# Mutations in a minibinder against an HTH asnC-type domain-containing protein

The binder covers a surface of the target, an HTH asnC-type domain-containing protein, where strands, helices and loops meet. Hydrophobic side chains lie here alongside charged residues and accessible backbone groups. The 67-residue binder engages them with its first and third helices.

Target sequence: MDDFDREILNIIQFDSRVSTEEIGHQIGLSASACQRRIKKLKDWGIIKKEVAIIDRDKLEGFTTLIVDVCLEKGGEKALDDFIERLNQEKRVQQFYYTAGEVDFVLIIVVKNMNEFDKLSRRLLMSNSNVKKFHSKVVIQSNKVGLEVAV

Starting binder sequence: SNMIKKNVLQFVKEQVALYAKEFPKHRDKIESLGQKAIDAFEQQKSNRVIAKLVHELMDFIENLLMQ

Predicted structure:
Amino acid sequence: MDDFDREILNIIQFDSRVSTEEIGHQIGLSASACQRRIKKLKDWGIIKKEVAIIDRDKLEGFTTLIVDVCLEKGGEKALDDFIERLNQEKRVQQFYYTAGEVDFVLIIVVKNMNEFDKLSRRLLMSNSNVKKFHSKVVIQSNKVGLEVAV
Amino acid sequence: SNMIKKNVLQFVKEQVALYAKEFPKHRDKIESLGQKAIDAFEQQKSNRVIAKLVHELMDFIENLLMQ
């Protein structure tokens, strides 16, 4: 991946509807060269997928929780089973296995408390491998994005 | 931002109602902690005050849930 590929990624991460002609004008390439590079980046899997980004702060009822999870010292199967459960749960927008004081950090987006209560019981309280969890309600979202400065 | 605070206020009210019913021995404490958070939202207190009061409510409830 060269500097032209990086410039293309930095543009399209913010607006993927920018034409290859406009990208080429900005970075000094032809539209066809930009098209070939974008296809290559998709084929390599650097561009994973293209999606609409919803501003959840404009959705009535929705609440974001950041949940820290500490596991019991357990085997790899219990860990793999927990990861698979989290992968299947639509209300878990993101989760990370971390090196730190907690084992996992979950980003949970729910439409009400009843949904969060059912979710936490299903994923956390019913799991004997979960030692402790701590939920933090997001009361202000200042910067929420998936961009990677390359 | 105004929508986020409305959503969180409603979430806190629902949390109090749900867990005061589930933990009747602790209802008065849950309702007291909840009312402090609700008052802070309604009086438009700072984010630091709101965050502290919501944290105290959630921490108390989660300790009950984890026993």
């Amino acid at each position: 991946m060269d500097d032209f590929d990086r410039e293309i990624l930095n543009i399209i991460q913010f607006d993927s509807r920018v034409s290859t002609e406009e990208i080429g004008h900005q970075i000094g390439l032809s539209a066809s060269a930009c098209q070939r590079r974008i296809k290559k980046l998709k084929d390599w899997g650097i561009i994973k997928k293209e999606v609409a980004i919803i501003d959840r702060d404009k959705l009535e009822g929705f609440t974001t929780l950041i949940v820290d999870v500490c596991l019991e010292k357990g085997g790899e199967k219990a860990l793999d089973d927990f990861i698979e459960r989290l992968n299947q749960e639509k209300r878990v927008q993101q989760f990370y296995y971390t090196a730190g004081e907690v084992d996992f950090v979950l980003i949970i987006v729910v439409k009400n408390m009843n949904e969060f209560d059912k979710l936490s019981r299903r994923l956390l309280m019913s799991n004997s491998n979960v030692k402790k969890f701590h939920s933090k309600v997001v009361i202000q979202s200042n910067k929420v994005g998936l961009e990677v400065a390359v | 931002s105004n929508m986020i605070k409305k959503n969180v206020l409603q979430f806190v009210k629902e949390q109090v109602a749900l867990y005061a019913k589930e933990f009747p021995k602790h209802r008065d404490k849950i309702e007291s902690l909840g009312q402090k958070a609700i008052d802070a939202f309604e009086q438009q207190k700072s984010n630091r005050v709101i965050a502290k009061l919501v944290h105290e409510l959630m921490d108390f409830i989660e300790n009950l849930l984890m026993q």

All structures and binding effects described here are computed and would need testing by experiment. Each round mutates the running best, which is initially the starting binder.

## Round 1: Met3Leu

For the Met3Leu variant, predicted affinity stays level with the running best. In helix 1, Met3 rests against target Asp57 and Glu60, whereas leucine meets target Lys58 and Glu60. Either hydrophobic side chain seems acceptable beside this polar stretch, and methionine is retained.

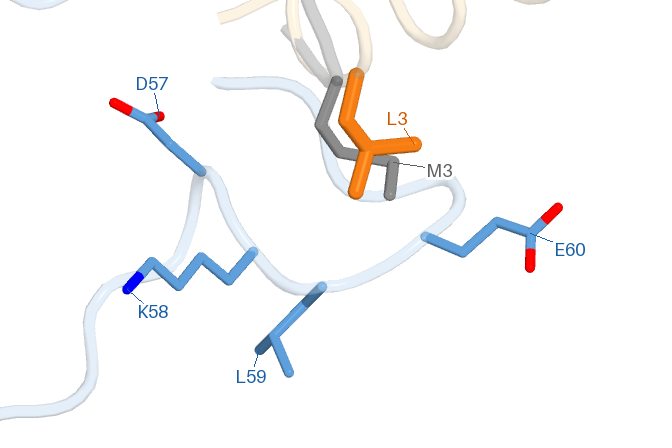
Met3Leu beside target Asp57 to Glu60, with the old side chain in gray, the new one in orange and target residues in blue. Only one of the repeated predictions is pictured each time, with dashes for its possible hydrogen bonds; the text counts only contacts that most of the models share.

## Round 2: Met3Leu and Phe11Trp

Swap in Met3Leu and Phe11Trp, and the design is predicted to bind more weakly. Phe11, in helix 1, sits among target Thr63, Leu65, Asn112, Met113, Phe116 and Val137. The variant cannot be placed reliably, but Met3Leu alone is neutral, so tryptophan is probably too bulky for this largely hydrophobic pocket. Neither mutation is kept.

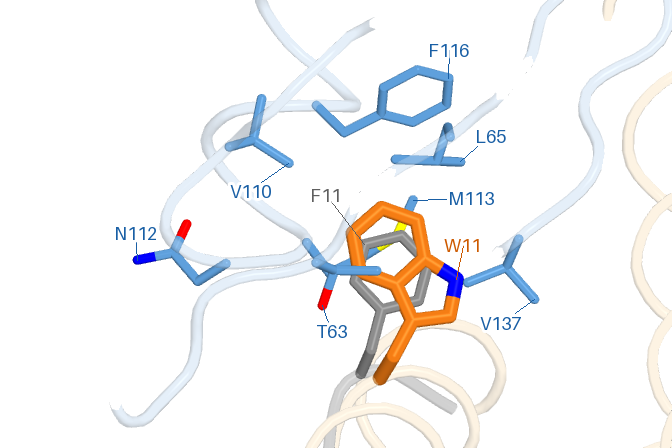
Phe11Trp among target residues including Leu65, Met113 and Phe116.

## Round 3: Glu62Ala and Leu65Ile

The variant with Glu62Ala and Leu65Ile is modelled as a worse binder than the running best. In helix 3, Glu62 hydrogen-bonds to the side chain and backbone of target Ser135, while binder Leu65 touches target Met125. Alanine cannot form those bonds, and isoleucine suits helices less well than leucine. Either could matter, as the variant's binding geometry is uncertain. Both are dropped.

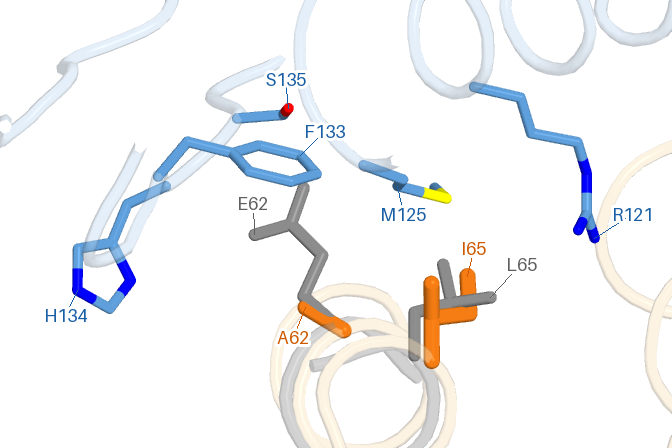
Glu62Ala and Leu65Ile with target Met125 and Phe133 to Ser135.

## Round 4: Phe11Tyr and Leu18Pro

When it comes to Phe11Tyr with Leu18Pro, computed binding gets worse. Tyrosine would bring a hydroxyl into the hydrophobic pocket, and proline, replacing a leucine that touches target Asp117, may distort helix 1. No dependable model of the complex emerges, and the two effects cannot be separated. The pair is set aside.

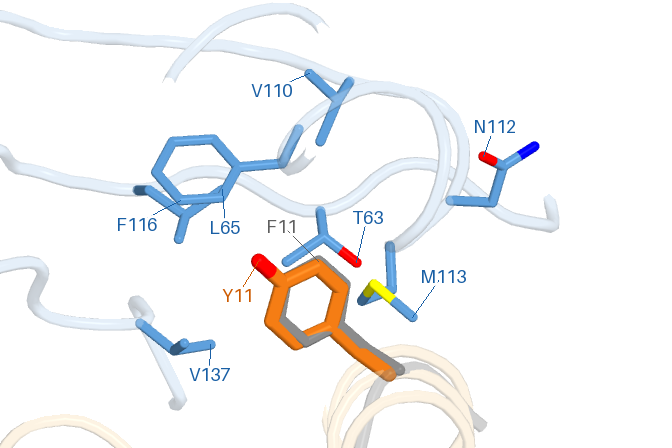
Phe11Tyr with target Thr63, Leu65, Met113 and Phe116.

## Round 5: Glu14Asn and Asp59Gln

With Glu14Asn and Asp59Gln in place, the binder is predicted to match the running best. In helix 1, Asn14 still touches target Met113 but lacks the glutamate's hydrogen bond to its backbone, suggesting that this bond is dispensable. Binder position 59, in helix 3, only grazes target His134 either way. The running best is unchanged.

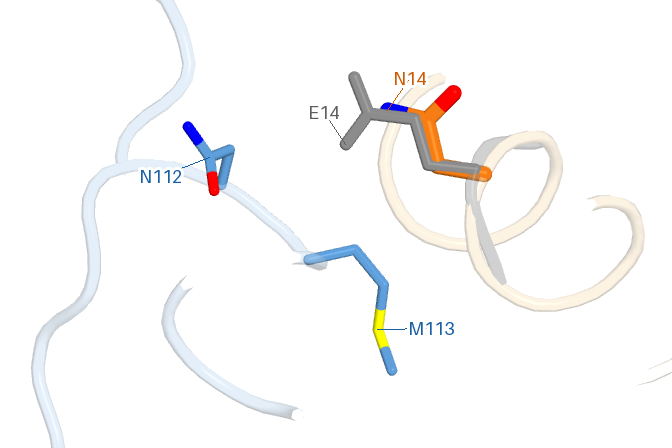
Glu14Asn next to target Asn112 and Met113.

## Round 6: Glu14Gly and Phe41Leu

For the variant with Glu14Gly and Phe41Leu, predicted affinity rises. The contacts do not readily explain this: Gly14 gives up the hydrogen bond and most of the contact with target Met113, and position 41, in helix 2, has no persistent target partner before or after. Leucine might adjust the binder's own packing. Both mutations are carried forward.

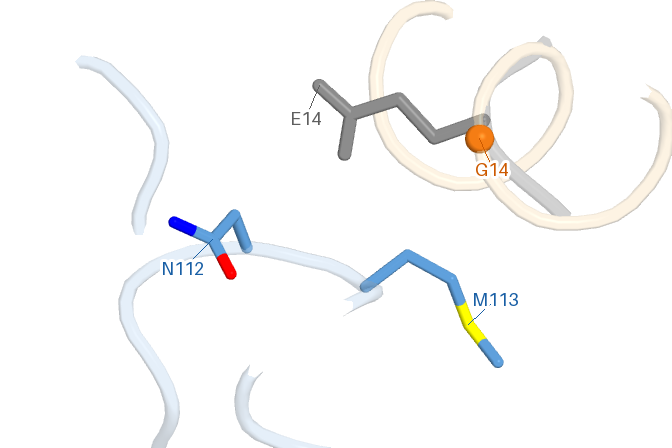
Glu14Gly beside target Asn112 and Met113.

## Round 7: Asp59Thr

Swap in Asp59Thr, and the design is expected to bind just like the running best. Threonine loses the aspartate's marginal contact with target His134, while binder Glu62 comes to lie against that histidine. The exchange appears unimportant, and Asp59 stays.

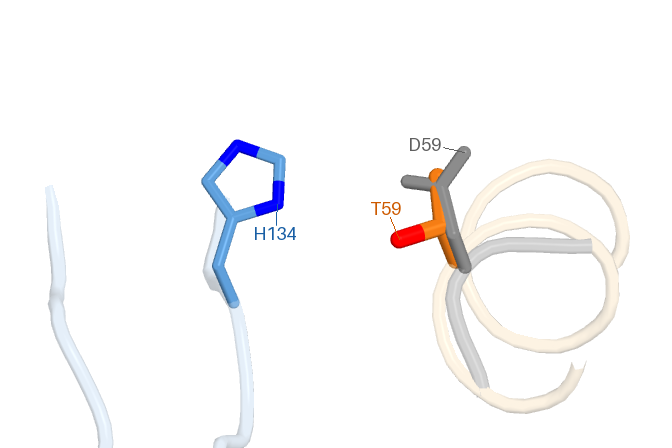
Asp59Thr with target His134.

## Round 8: Met3Phe

The Met3Phe variant is modelled to be as good a binder as the running best. Met3 here lies along target Asp57 to Glu60. Phenylalanine covers much the same stretch and forms a hydrogen bond between its backbone and that of target Asp57. The ring brings no evident advantage and is not adopted.

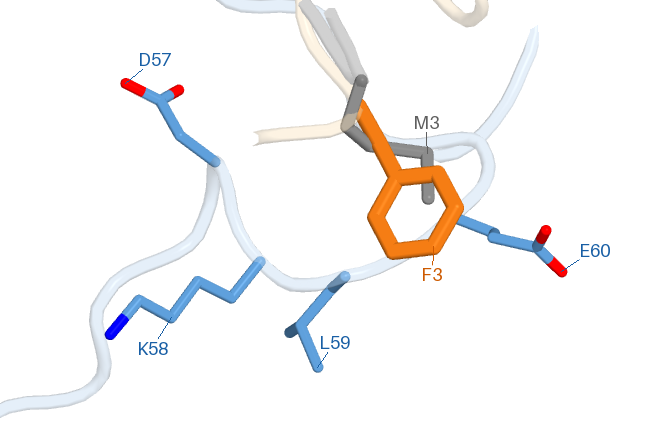
Met3Phe alongside target Asp57, Lys58, Leu59 and Glu60.

## Round 9: Met3Asn

As for Met3Asn, computed binding stays where it is. Asparagine trades the methionine's packing for a hydrogen bond to the backbone of target Asp57. Aliphatic, aromatic and polar residues thus fare alike, suggesting a permissive position. Met3 remains.

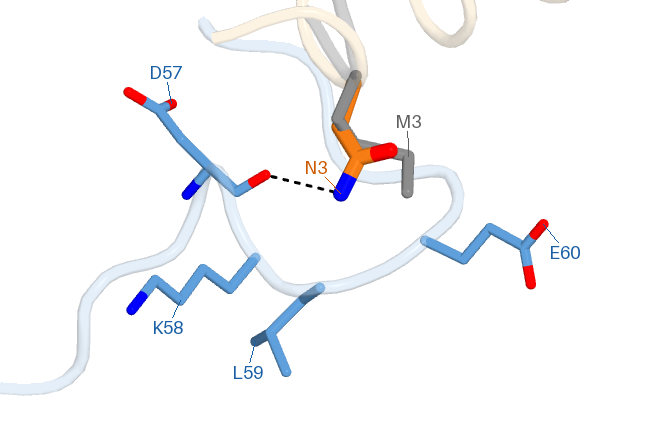
Met3Asn near target Asp57 to Glu60.

## Round 10: Gln15Ala

With Gln15Ala in place, the binder is predicted to outperform the running best. Both residues contact target Met113 from helix 1. Alanine favors helical structure and spares the methionine a polar neighbor, either of which could explain the gain. The mutation is carried forward.

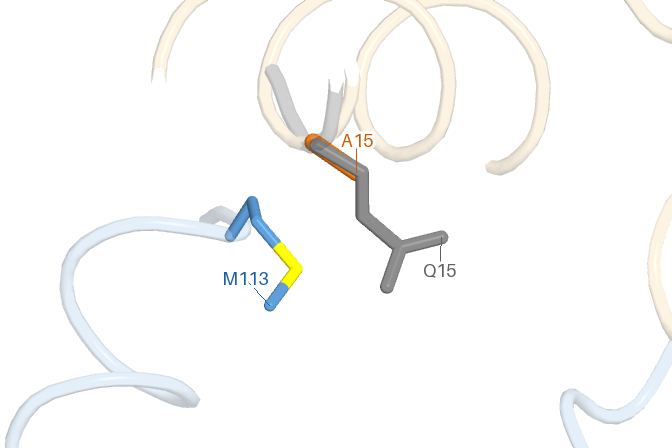
Gln15Ala beside target Met113.

## Round 11: Gly14Glu

For the Gly14Glu variant, predicted affinity stays level. Restoring glutamate recovers the packing against target Met113 and the hydrogen bond to its backbone, without apparent benefit. This points to Phe41Leu as the likelier source of the gain in round 6. The running best keeps Gly14.

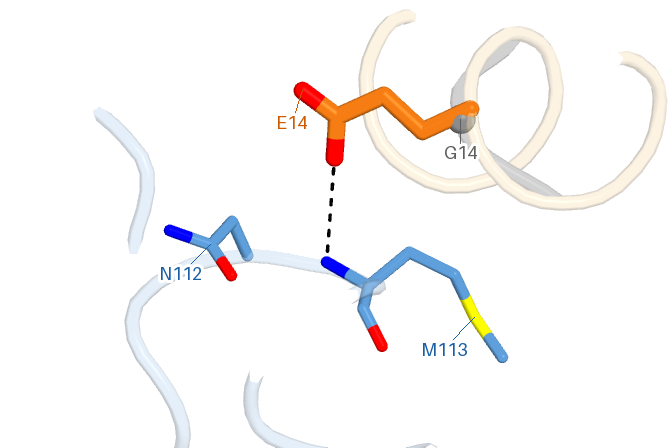
Gly14Glu with target Asn112 and Met113.

## Round 12: Asp59Leu

Swap in Asp59Leu, and modelled binding ends up just like that of the running best. Leucine, like aspartate, only brushes target His134, so it probably buries too little surface to help. The mutation is not kept.

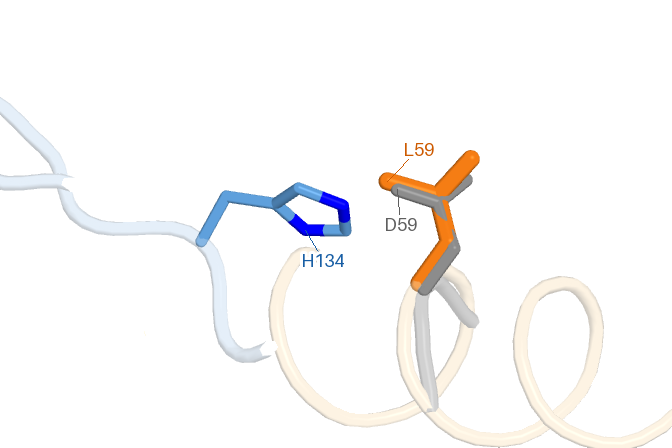
Asp59Leu near target His134.

## Round 13: Asn7Asp

The Asn7Asp variant is predicted to bind as well as the running best. In helix 1, Asn7 hydrogen-bonds to the backbone of target Leu59, Gly61 and Phe62. Aspartate, lacking the amide donor, loses these bonds, but still touches target Phe62 and gains a backbone-mediated bond with target Thr63, which may compensate. Asn7 is retained.

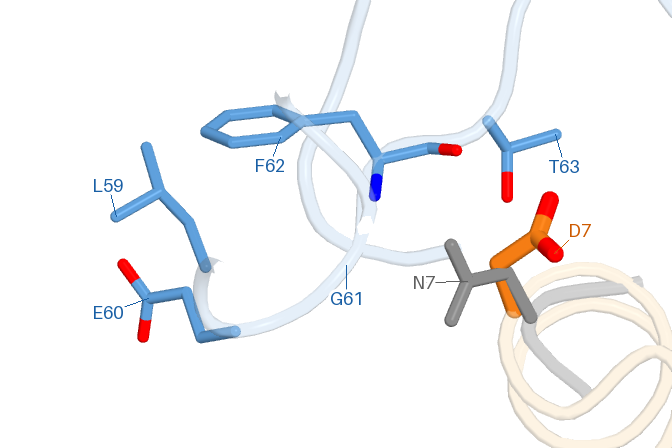
Asn7Asp along target Leu59 to Thr63.

## Round 14: Phe11Glu and Asn47Asp

When it comes to Phe11Glu with Asn47Asp, computed binding gets far worse. Glu11 reaches only target Thr63 and Met113, and Asp47, in helix 3, loses the asparagine's hydrogen bond to target Gln140. Replacing a ring with a charge in the hydrophobic pocket is a plausible cause, although neither mutation is tested alone. Both are discarded.

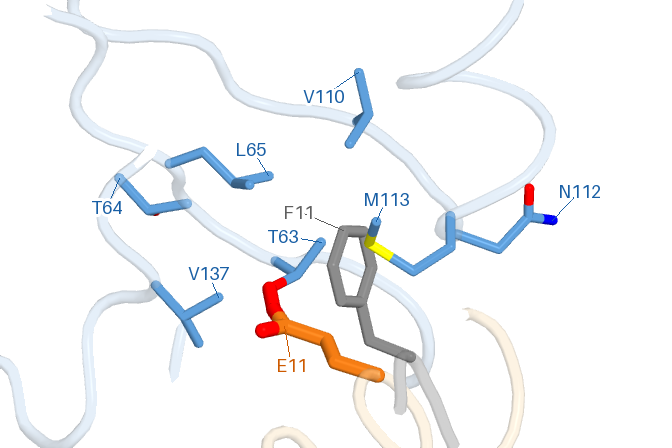
Phe11Glu with target Thr63, Leu65, Met113 and Val137.

## Round 15: Gly14Glu and His55Asp

With Gly14Glu and His55Asp in place, the binder is expected to outperform the running best. Glu14 regains its contacts with target Met113. In helix 3, His55 has no lasting target contact, whereas Asp55 hydrogen-bonds to target His134, a suitable donor for a carboxylate. Since Gly14Glu alone is neutral, His55Asp probably supplies the gain. Both are carried forward.

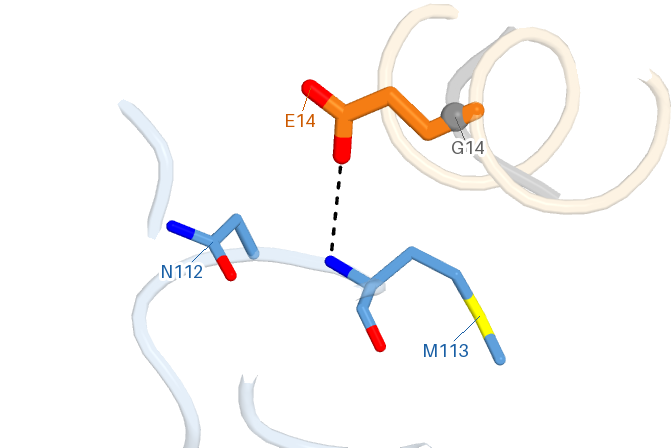
Gly14Glu next to target Asn112 and Met113.

## Round 16: Lys5Asn and Tyr19Gly

For the variant with Lys5Asn and Tyr19Gly, predicted affinity falls. Tyr19 lies against target Met113 and hydrogen-bonds to target Asp117; glycine does neither and may loosen helix 1. Asn5, in the same helix, loses only faint contacts with target Ile139 and Gln140. The tyrosine seems the larger loss, though its effect is not isolated. Neither mutation is kept.

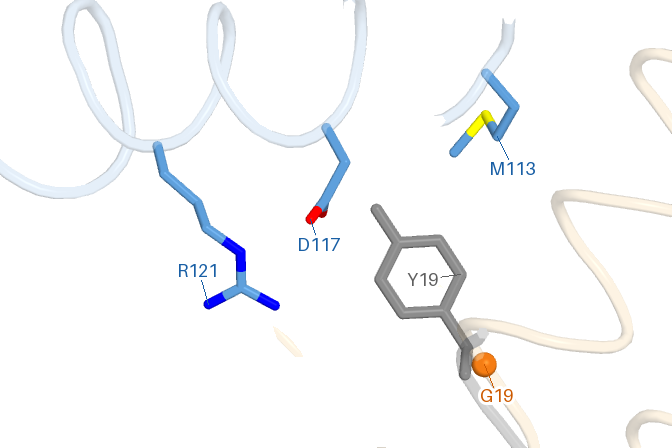
Tyr19Gly with target Met113, Asp117 and Arg121.

## Round 17: Val8Arg

Swap in Val8Arg, and the design is modelled as a weaker binder. Val8, in helix 1, meets target Val137. Arginine reaches target Ile139 instead, and binder Ile4 loses contact with target Ile139 and Gln140. A long, charged side chain probably crowds this hydrophobic patch. Valine stays.

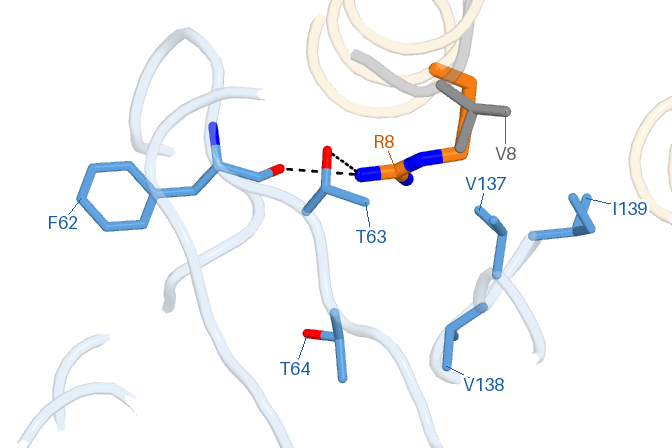
Val8Arg with target Phe62 to Thr64 and Val137 to Ile139.

## Round 18: Asn7Ser and Leu18Tyr

The variant with Asn7Ser and Leu18Tyr is predicted to be a worse binder than the running best. The shorter Ser7 still bonds to the backbone of target Gly61 and Phe62 but loses target Leu59 and Glu60. Tyr18 keeps the leucine's contact with target Asp117 and adds a hydrogen bond. These mixed changes leave the cause unresolved, and both mutations are dropped.

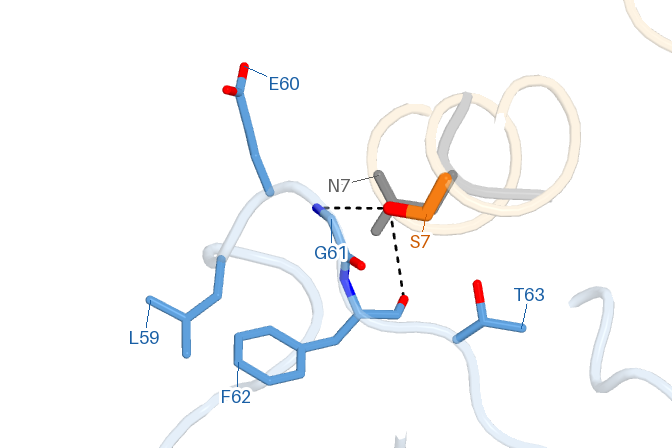
Asn7Ser beside target Leu59 to Thr63.

## The best design

The best design overall comes from round 15. It differs from the start by Gln15Ala, Phe41Leu and His55Asp, and is predicted to bind far better, with a confidently modelled interface.

Final binder sequence: SNMIKKNVLQFVKEAVALYAKEFPKHRDKIESLGQKAIDALEQQKSNRVIAKLVDELMDFIENLLMQ

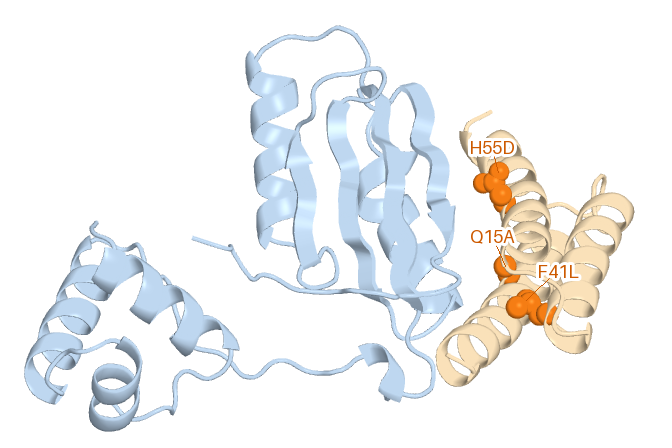
The final complex, with the target in pale blue, the binder in pale orange and side chains that differ from the start as orange spheres.

## What the target wants from a binder

On helix 1, the predictions favor phenylalanine at position 11, in the pocket lined by target Leu65, Met113 and Phe116. Around it, they favor a compact hydrophobic residue at 8, alanine at 15, and probably tyrosine at 19 to span target Met113 and Asp117. Asparagine or aspartate at 7 suits the neighboring target loop.

On helix 3, they favor hydrogen-bond acceptors along the target strand, with Asp55 facing target His134 and Glu62 facing target Ser135. Away from the interface, leucine appears preferable at binder position 41, while positions 3, 14 and 59 tolerate varied side chains.

The predictions argue against tryptophan at binder position 11 and arginine at 8. On the less direct evidence of paired mutations, they also discourage polar or charged groups at 11, proline or glycine at 18 and 19 respectively, alanine at 62 with isoleucine at 65, and serine at 7 with tyrosine at 18.